Side-chain swaps in a nanobody against a Streptomyces acyl carrier protein

The target was an acyl carrier protein from Streptomyces: MPSSAAVIERDLLQFLETVARESVRGPDDDLFAGGYLNSLGALELVAFLEGQYGIAVEVEDLDLDNFRSVTRIVDFVLAKRSAREQGGAPGAAAAAPGGGGR

The starting binder was a nanobody: EVQLVESGGGLVQPGGSLRLSCAASGFTLSDDDISWVRQAPGKGLEWIGRIDDDGDTDYNPSLKSLVTISRDNSKNTLYLQMNSLRAEDTATYYCAKDVIGYNDYGRQYSWLGYWGQGTTVTVSS

Here is the predicted structure of the unmutated complex.
């Protein structure tokens, strides 16, 4: 079974605790305005998501609203994973697995 | 409007050198922090380094010996000098500008919100 939303959320909370050295208070907390991530930490997060869930994140995906909270990141991962399973969905949302071709 | 346009990519042999350019318009390059970021095919985004408004540079430790960031304020252009290139340096290279926000307590936060189209570097025999 691919990872469920609950599993993705748990994994993200663990990752964020390591990077931010503190626990995120809620899944809708703003990770940037709340001080948990900066621009460099965001790139580390993207690398984590790609490695953990086998998705490809493109520059076109780098809208803060996709990554602003744990809930939004979970939704983003699920959308990218769904697009990957459909064989490389439209470029607005996702790239194929191993498809760094953009 | 803010625009970033990368150029200077191409095919280079292993061990070679290449200088990439990032032409900025719609803002003054020396007023902001600007980063170079790359993405190898099928891989994640990797931060290379940045130059701040004071001209101070900061680099990814794993790349620090291979790259130099500089800028020419009279041309509003940022540069990435890369040396001793390897096959694993094959990637699309982007310059990116932070979007700055402030929380309710006045603390600054940032996100890399403006990106160029990228320029592709291929390191191959």
């Amino acid at each position: 079974m691919p990872s469920s939303a609950a599993v993705i959320e748990r994994d993200l909370l663990q990752f964020l605790e390591t990077v931010a050295r503190e626990s995120v208070r809620g899944p809708d907390d703003d990770l940037f305005a709340g001080g948990y991530l900066n621009s460099l930490g965001a790139l580390e997060l993207v690398a984590f998501l790609e490695g953990q869930y086998g998705i490809a994140v493109e520059v076109e995906d780098l809208d803060l609203d996709n990554f602003r909270s744990v809930t939004r990141i979970v939704d983003f991962v699920l959308a990218k994973r769904s697009a990957r399973e459909q064989g490389g969905a439209p470029g607005a949302a996702a790239a194929a697995p191993g498809g760094g071709g953009r | 409007e803010v625009q970033l346009v990368e150029s200077g990519g191409g095919l280079v042999q292993p061990g070679g050198s290449l200088r990439l350019s990032c032409a900025a318009s719609g803002f003054t390059l020396s007023d902001d922090d600007i980063s170079w970021v790359r993405q190898a095919p099928g891989k994640g985004l990797e931060w290379i380094g940045r130059i701040d408004d004071d001209g101070d540079t900061d680099y990814n430790p794993s790349l620090k010996s291979l790259v130099t960031i500089s800028r020419d304020n009279s041309k509003n252009t940022l540069y990435l000098q890369m040396n001793s290139l390897r096959a694993e340096d094959t990637a699309t290279y982007y310059c990116a500008k932070d979007v700055i926000g402030y929380n309710d307590y006045g603390r600054q936060y940032s996100w890399l919100g403006y990106w160029g189209q990228g320029t592709t570097v291929t390191v191959s025999s």

Residues are numbered sequentially along each chain, without an antibody numbering scheme. All structures and binding effects described here were computed, and none was measured.

The site was a mostly helical surface of the target. The binder's framework covered target Leu40, Leu43, Val59 and Leu62. Its CDR3 loop reached target Ala33 and Ser39 and a largely nonpolar pocket formed by Phe32, Ala42, Leu62, Asp63, Leu64 and Phe67. Each mutant was compared with the reference, meaning the best design up to that point, initially the starting nanobody.

The first mutant changed binder Asn103 to His, Tyr109 to Gly and Ser110 to Gly. Asn103 had hydrogen-bonded to the backbone of target Ala33, Tyr109 had rested on target Phe32 and Ala33, and Ser110 had hydrogen-bonded to target Ser39. The mutant was predicted to be a far weaker binder, with no reliable bound pose. Two glycines probably removed contacts and loosened the loop, though no single swap could be blamed.

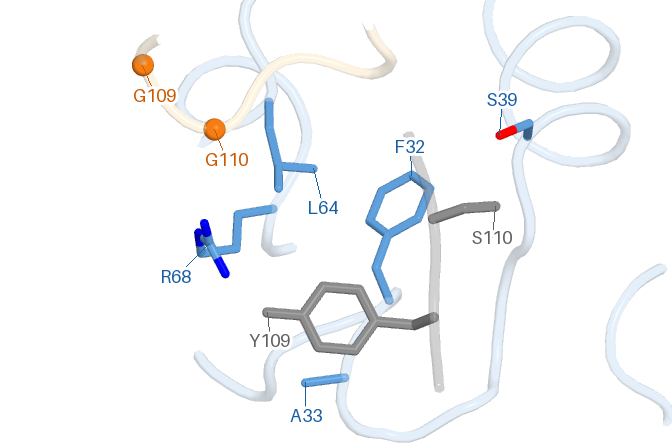
Tyr109 to Gly and Ser110 to Gly are laid onto the earlier pose, with old side chains gray, new ones orange, and target residues, including Phe32, Ala33 and Ser39, blue. The close-ups each come from a single predicted structure, whose polar contacts are dashed; only those that persist from model to model count as bonds in the text.

Binder Ser110 to Phe replaced one of the hydrogen-bond partners of target Ser39. Carrying this swap, the binder was essentially unchanged in predicted binding, and Ser110 stayed. The ring only grazed target Phe32, Asn38 and Ser39, which suggested that the serine's hydrogen bonds were dispensable.

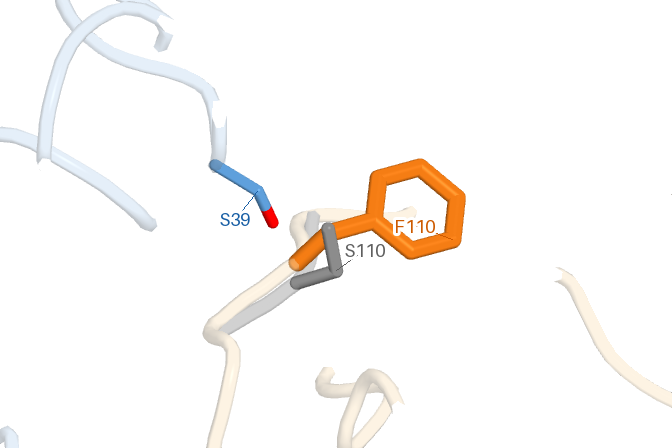
Ser110 to Phe is shown beside target Ser39.

Next came binder Ser30 to Thr, Asp98 to Glu and Trp111 to Phe. Ser30, in CDR1, had no lasting target contact, and Asp98 had hydrogen-bonded to target Ser39. Trp111 had filled the pocket and hydrogen-bonded to the backbone of target Leu62. This mutant was expected to bind more avidly and became the reference. Thr30 stayed clear of the target, Glu98 kept the bond to Ser39, and Phe111 touched the same pocket residues without the hydrogen bond. The longer acid or smaller ring may have fitted more comfortably, but the contacts did not explain the gain.

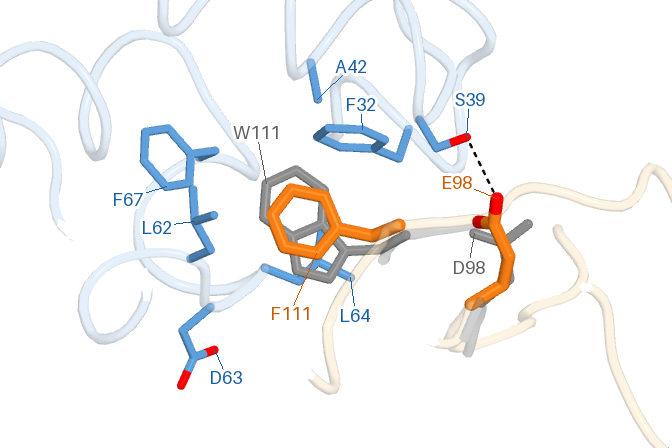
Trp111 to Phe and Asp98 to Glu are shown with target residues including Phe32, Ser39 and Leu62.

Binder Gly113 to Phe added a ring where glycine had just brushed target Leu62. The model indicated greatly impaired binding and gave no dependable pose. There may have been too little room, or the loop may have needed glycine's backbone freedom.

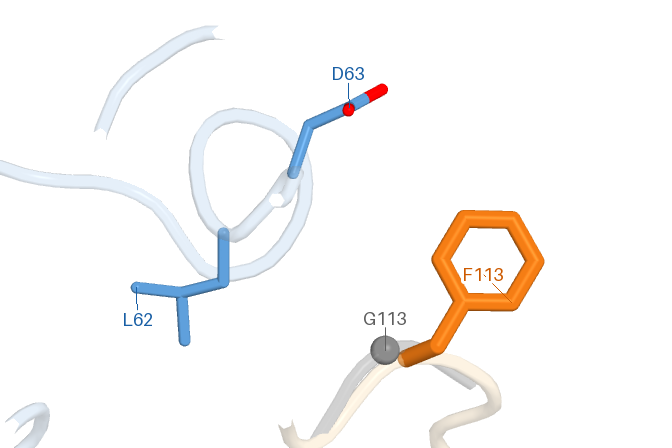
Gly113 to Phe is shown near target Leu62 and Asp63.

Binder Tyr109 to Glu replaced the ring lying against target Phe32 and Ala33. The binder ended up far worse in predicted binding and could not be placed with confidence. A charged carboxylate was probably a poor cover for this nonpolar patch.

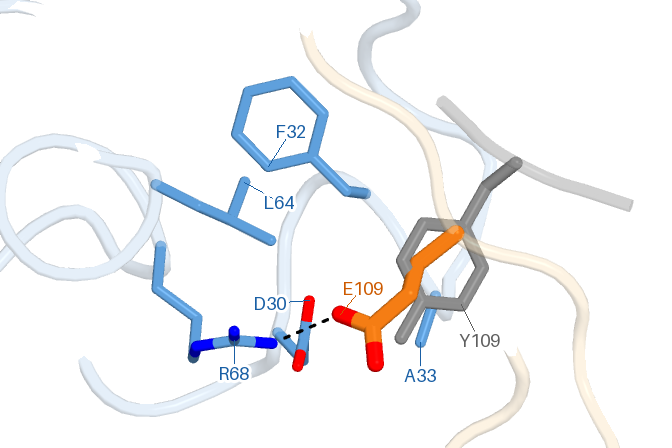
Tyr109 to Glu is shown with target residues including Asp30, Phe32 and Ala33.

Binder Gly101 to Tyr altered a CDR3 position with no persistent target contact. The mutant was a stronger binder in the prediction and became the reference. Tyr101 lay against target Leu64, probably extending the buried nonpolar surface at the pocket's edge.

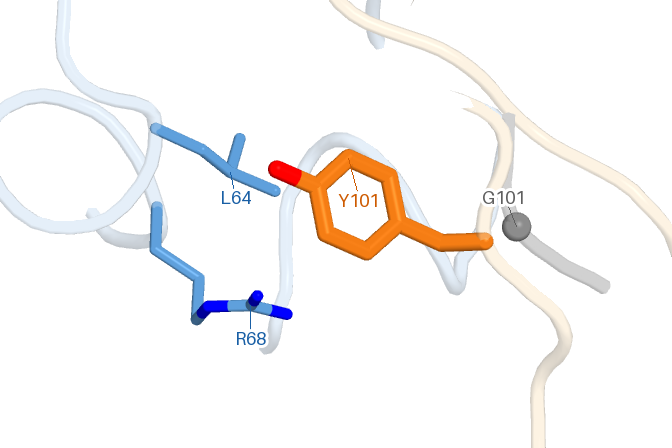
Gly101 to Tyr is shown beside target Leu64 and Arg68.

Another mutant combined binder Asn103 to Trp, Phe111 to Ser and Leu112 to Ala. Asn103 had bonded to target Ala33, Phe111 had occupied the pocket, and Leu112 had leaned on target Ser39 and Leu43. With these swaps, the binder was severely impaired in modelled binding and had no settled pose. Shrinking two neighboring hydrophobic side chains plausibly hollowed out the interface, although Trp103 may also have contributed.

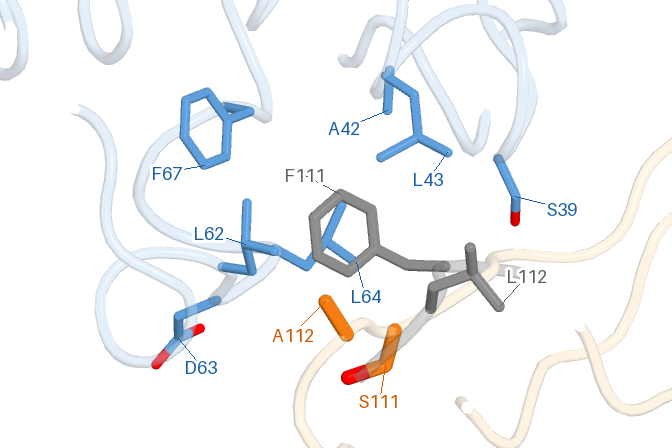
Phe111 to Ser and Leu112 to Ala are laid onto the earlier pose near target residues including Leu43, Leu62 and Phe67.

Binder Phe111 to Tyr added a hydroxyl to the ring in the pocket. This mutant was expected to bind far less avidly than the reference, and no trustworthy pose emerged. The hydroxyl may have crowded the pocket or been buried without a partner.

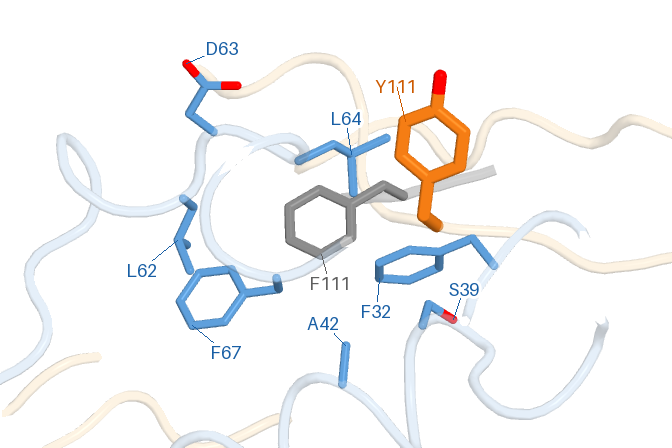
Phe111 to Tyr is shown among target residues including Phe32, Ala42 and Phe67.

Binder Phe111 to His offered the same pocket a smaller, more polar ring. The computed result was much poorer binding, with no clear placement. Aromatic character alone was apparently insufficient, perhaps because histidine's nitrogens are costly to remove from water.

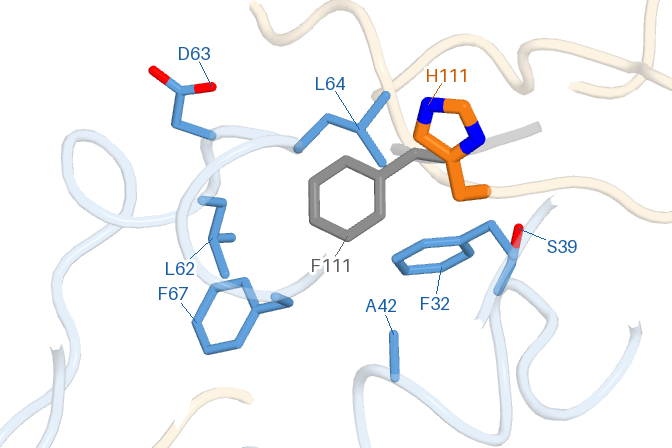
Phe111 to His is shown among target residues including Phe32, Leu62 and Leu64.

Binder Asn103 to Asp exchanged the amide bonded to the backbone of target Ala33 for an acid. Predicted binding ended up worse. Asp103 lost the bond and scarcely reached Ala33. An amide can donate a hydrogen bond to a backbone carbonyl whereas a carboxylate cannot, which likely accounted for the loss.

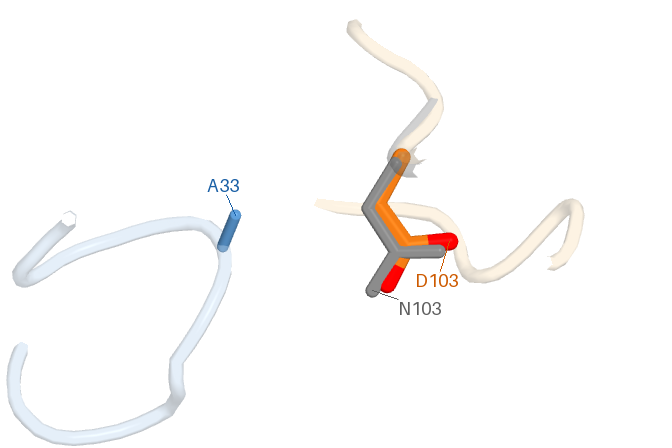
Asn103 to Asp is shown beside target Ala33.

Binder Tyr105 to Glu, Gln108 to Arg and Leu112 to Phe came together. Of these CDR3 residues, only Leu112 had steadily touched the target, at Ser39 and Leu43. The mutant was predicted to be a stronger binder, and all three swaps entered the reference. Phe112 kept those contacts and added target Leu40, while binder Glu98 now also pressed against target Ser39. Glu105 and Arg108 made no lasting contact. Wider nonpolar coverage by the ring was a plausible cause, but that swap was never tested alone.

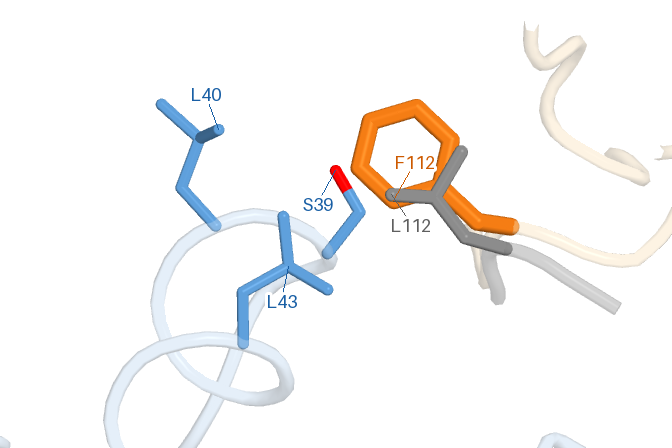
Leu112 to Phe is shown against target Ser39, Leu40 and Leu43.

The next swaps were binder Glu98 to Gln, Asn103 to Trp and Tyr109 to Val. The first two residues had hydrogen-bonded to target Ser39 and Ala33, respectively, and Tyr109 had covered target Phe32 and Ala33. Carrying all three, the binder was heavily impaired in computed binding, and its position was uncertain. Disturbed hydrogen bonds and a missing ring could each have contributed.

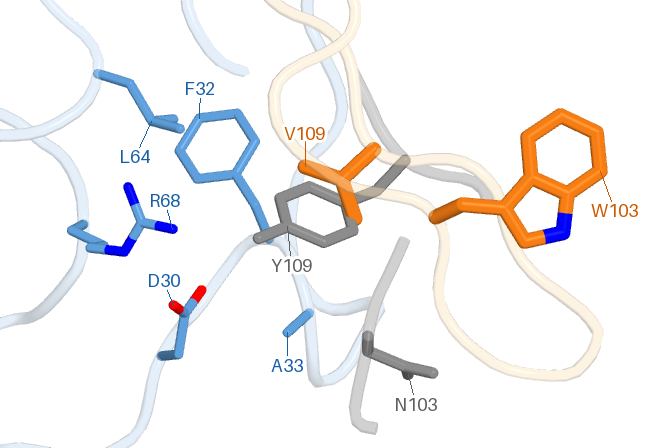
Tyr109 to Val and Asn103 to Trp are shown near target residues including Phe32 and Ala33.

Binder Tyr101 to Gly, Phe111 to Ile and Phe112 to Leu replaced the rings on target Leu64, in the pocket and around target Leu43, respectively. The mutant was expected to bind much less avidly and lacked a reliable pose. Gly101 and Leu112 had supported a pose in earlier designs, so branched Ile111 may have fitted poorly, though the two reversions probably cost something too.

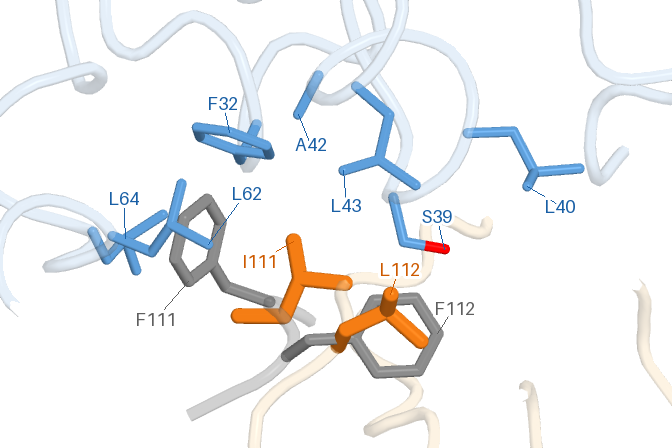
Phe111 to Ile and Phe112 to Leu are shown with target residues including Phe32, Leu40 and Leu43.

Binder Phe111 to Thr replaced the pocket ring with a short, branched alcohol. The model gave sharply impaired binding and no convincing pose. Threonine was probably too small and too polar for the space.

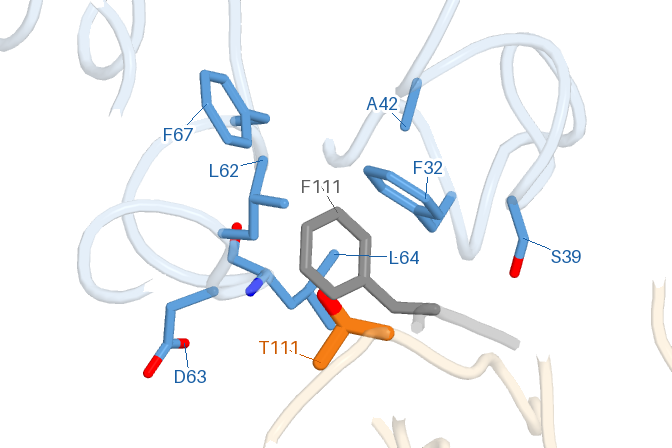
Phe111 to Thr is shown among target residues including Phe32, Leu62 and Phe67.

Binder Phe111 to Trp returned the starting residue to the pocket. The binder ended up predicted to bind about as well as before, so Phe111 stayed. Trp111 touched the same residues and regained the backbone bond to target Leu62. That partner may explain why its polar group was tolerated when those of Tyr and His were not. The tie also cautioned against crediting the earlier three-swap gain to Phe111.

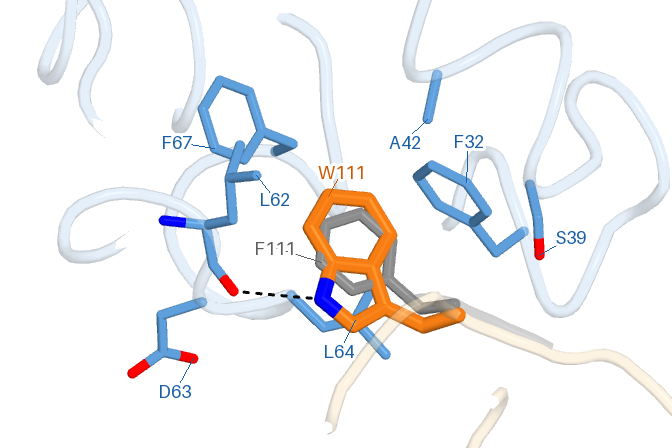
Phe111 to Trp is shown among target residues including Phe32, Leu62 and Phe67.

Binder Arg108 to Glu, Tyr109 to Trp and Phe111 to Trp were then combined. Arg108 had no steady partner, Tyr109 had lain on target Phe32 and Ala33, and Phe111 had held the pocket. The mutant was modelled as a roughly equally effective binder, and the reference stood. Trp109 additionally reached target Leu64, while binder Trp111 and Ser110 hydrogen-bonded to target Leu62 and Ser39, respectively. The extra contacts brought no net gain, perhaps because the existing rings already covered these surfaces adequately.

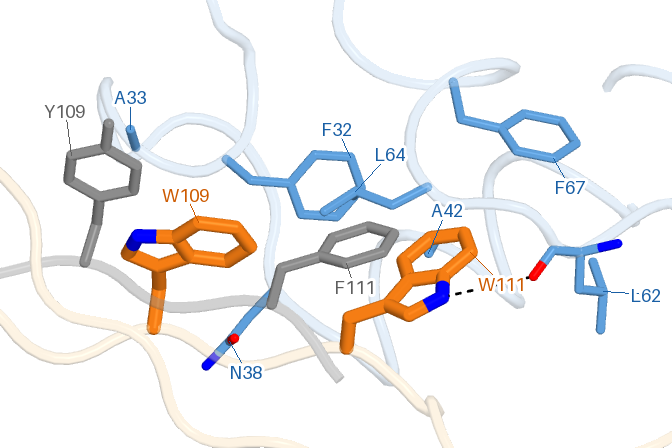
Phe111 to Trp and Tyr109 to Trp are shown with target residues including Phe32, Ala33, Leu62 and Leu64.

Binder Arg107 to Tyr changed a CDR3 residue that had skimmed target Ala33. With this swap, predicted binding was about unchanged, and Arg107 remained. Tyr107 settled against target Ala33 and Gly35, but binder Asn103 lost its packing against Ala33, so one contact may have been traded for another.

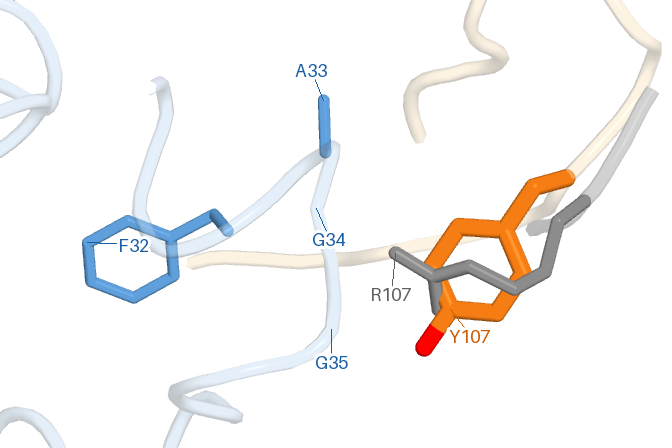
Arg107 to Tyr is shown beside target Phe32, Ala33, Gly34 and Gly35.

Binder Arg50 to Lys, in CDR2, was combined with Tyr101 to Leu and Phe111 to Leu. Arg50 had grazed target Leu40, Tyr101 had rested on target Leu64, and Phe111 had filled the pocket. The mutant was expected to bind far less avidly. Lys50 and Leu101 made no steady contact, and binder Phe112 lost target Leu40. Leu111 gained a backbone hydrogen bond to target Ser39 but kept only Phe32 and Leu64 of the pocket. The leucines apparently lacked the reach of the rings, although the swaps' effects could not be separated.

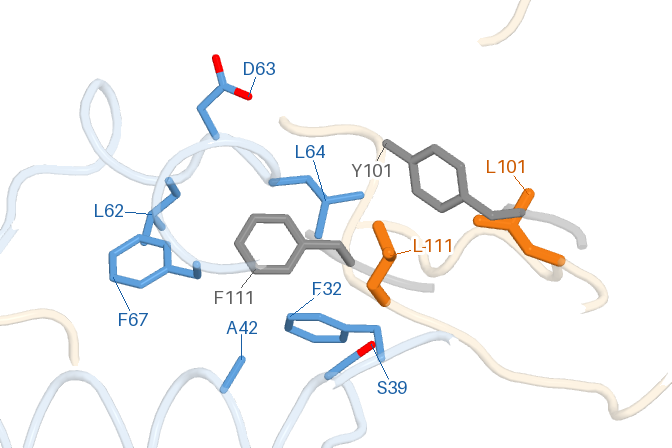
Phe111 to Leu and Tyr101 to Leu are shown with target residues including Phe32, Ser39 and Leu64.

The best design overall carried Ser30 to Thr, Asp98 to Glu, Gly101 to Tyr, Tyr105 to Glu, Gln108 to Arg, Trp111 to Phe and Leu112 to Phe. It was predicted to bind far better than the starting nanobody, with moderate confidence in the modelled interface.

Its sequence was: EVQLVESGGGLVQPGGSLRLSCAASGFTLTDDDISWVRQAPGKGLEWIGRIDDDGDTDYNPSLKSLVTISRDNSKNTLYLQMNSLRAEDTATYYCAKEVIYYNDEGRRYSFFGYWGQGTTVTVSS

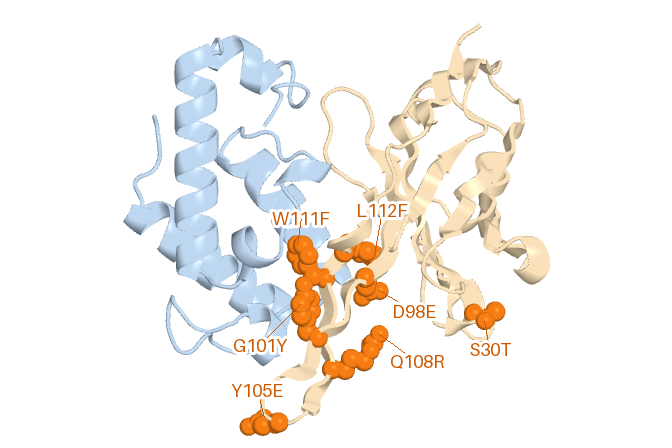
The final complex is shown with the target pale blue, the binder pale orange and the side chains that differ from the start as orange spheres.

Against this target, the predictions favored a large, mostly nonpolar ring at binder position 111, either Phe or Trp, in the pocket between target Phe32, Leu62 and Phe67. Around it they favored more rings: Tyr101 on target Leu64, Tyr109 (or possibly Trp) on target Phe32 and Ala33, and probably Phe112 on target Leu40 and Leu43. Binder framework residues Val37, Leu45, Trp47, Tyr94 and Trp115, which were never varied, covered the adjoining nonpolar surface. The favored designs also kept an acid at binder position 98 for target Ser39 and an amide at 103 for the backbone of target Ala33, while binder positions 107 and 110 each tolerated a ring without benefit. The predictions disfavored Tyr, His or Thr at binder position 111, and every combination with Ser, Ile or Leu there. They also argued against an acid at 103 or 109 and a bulky ring in place of Gly113.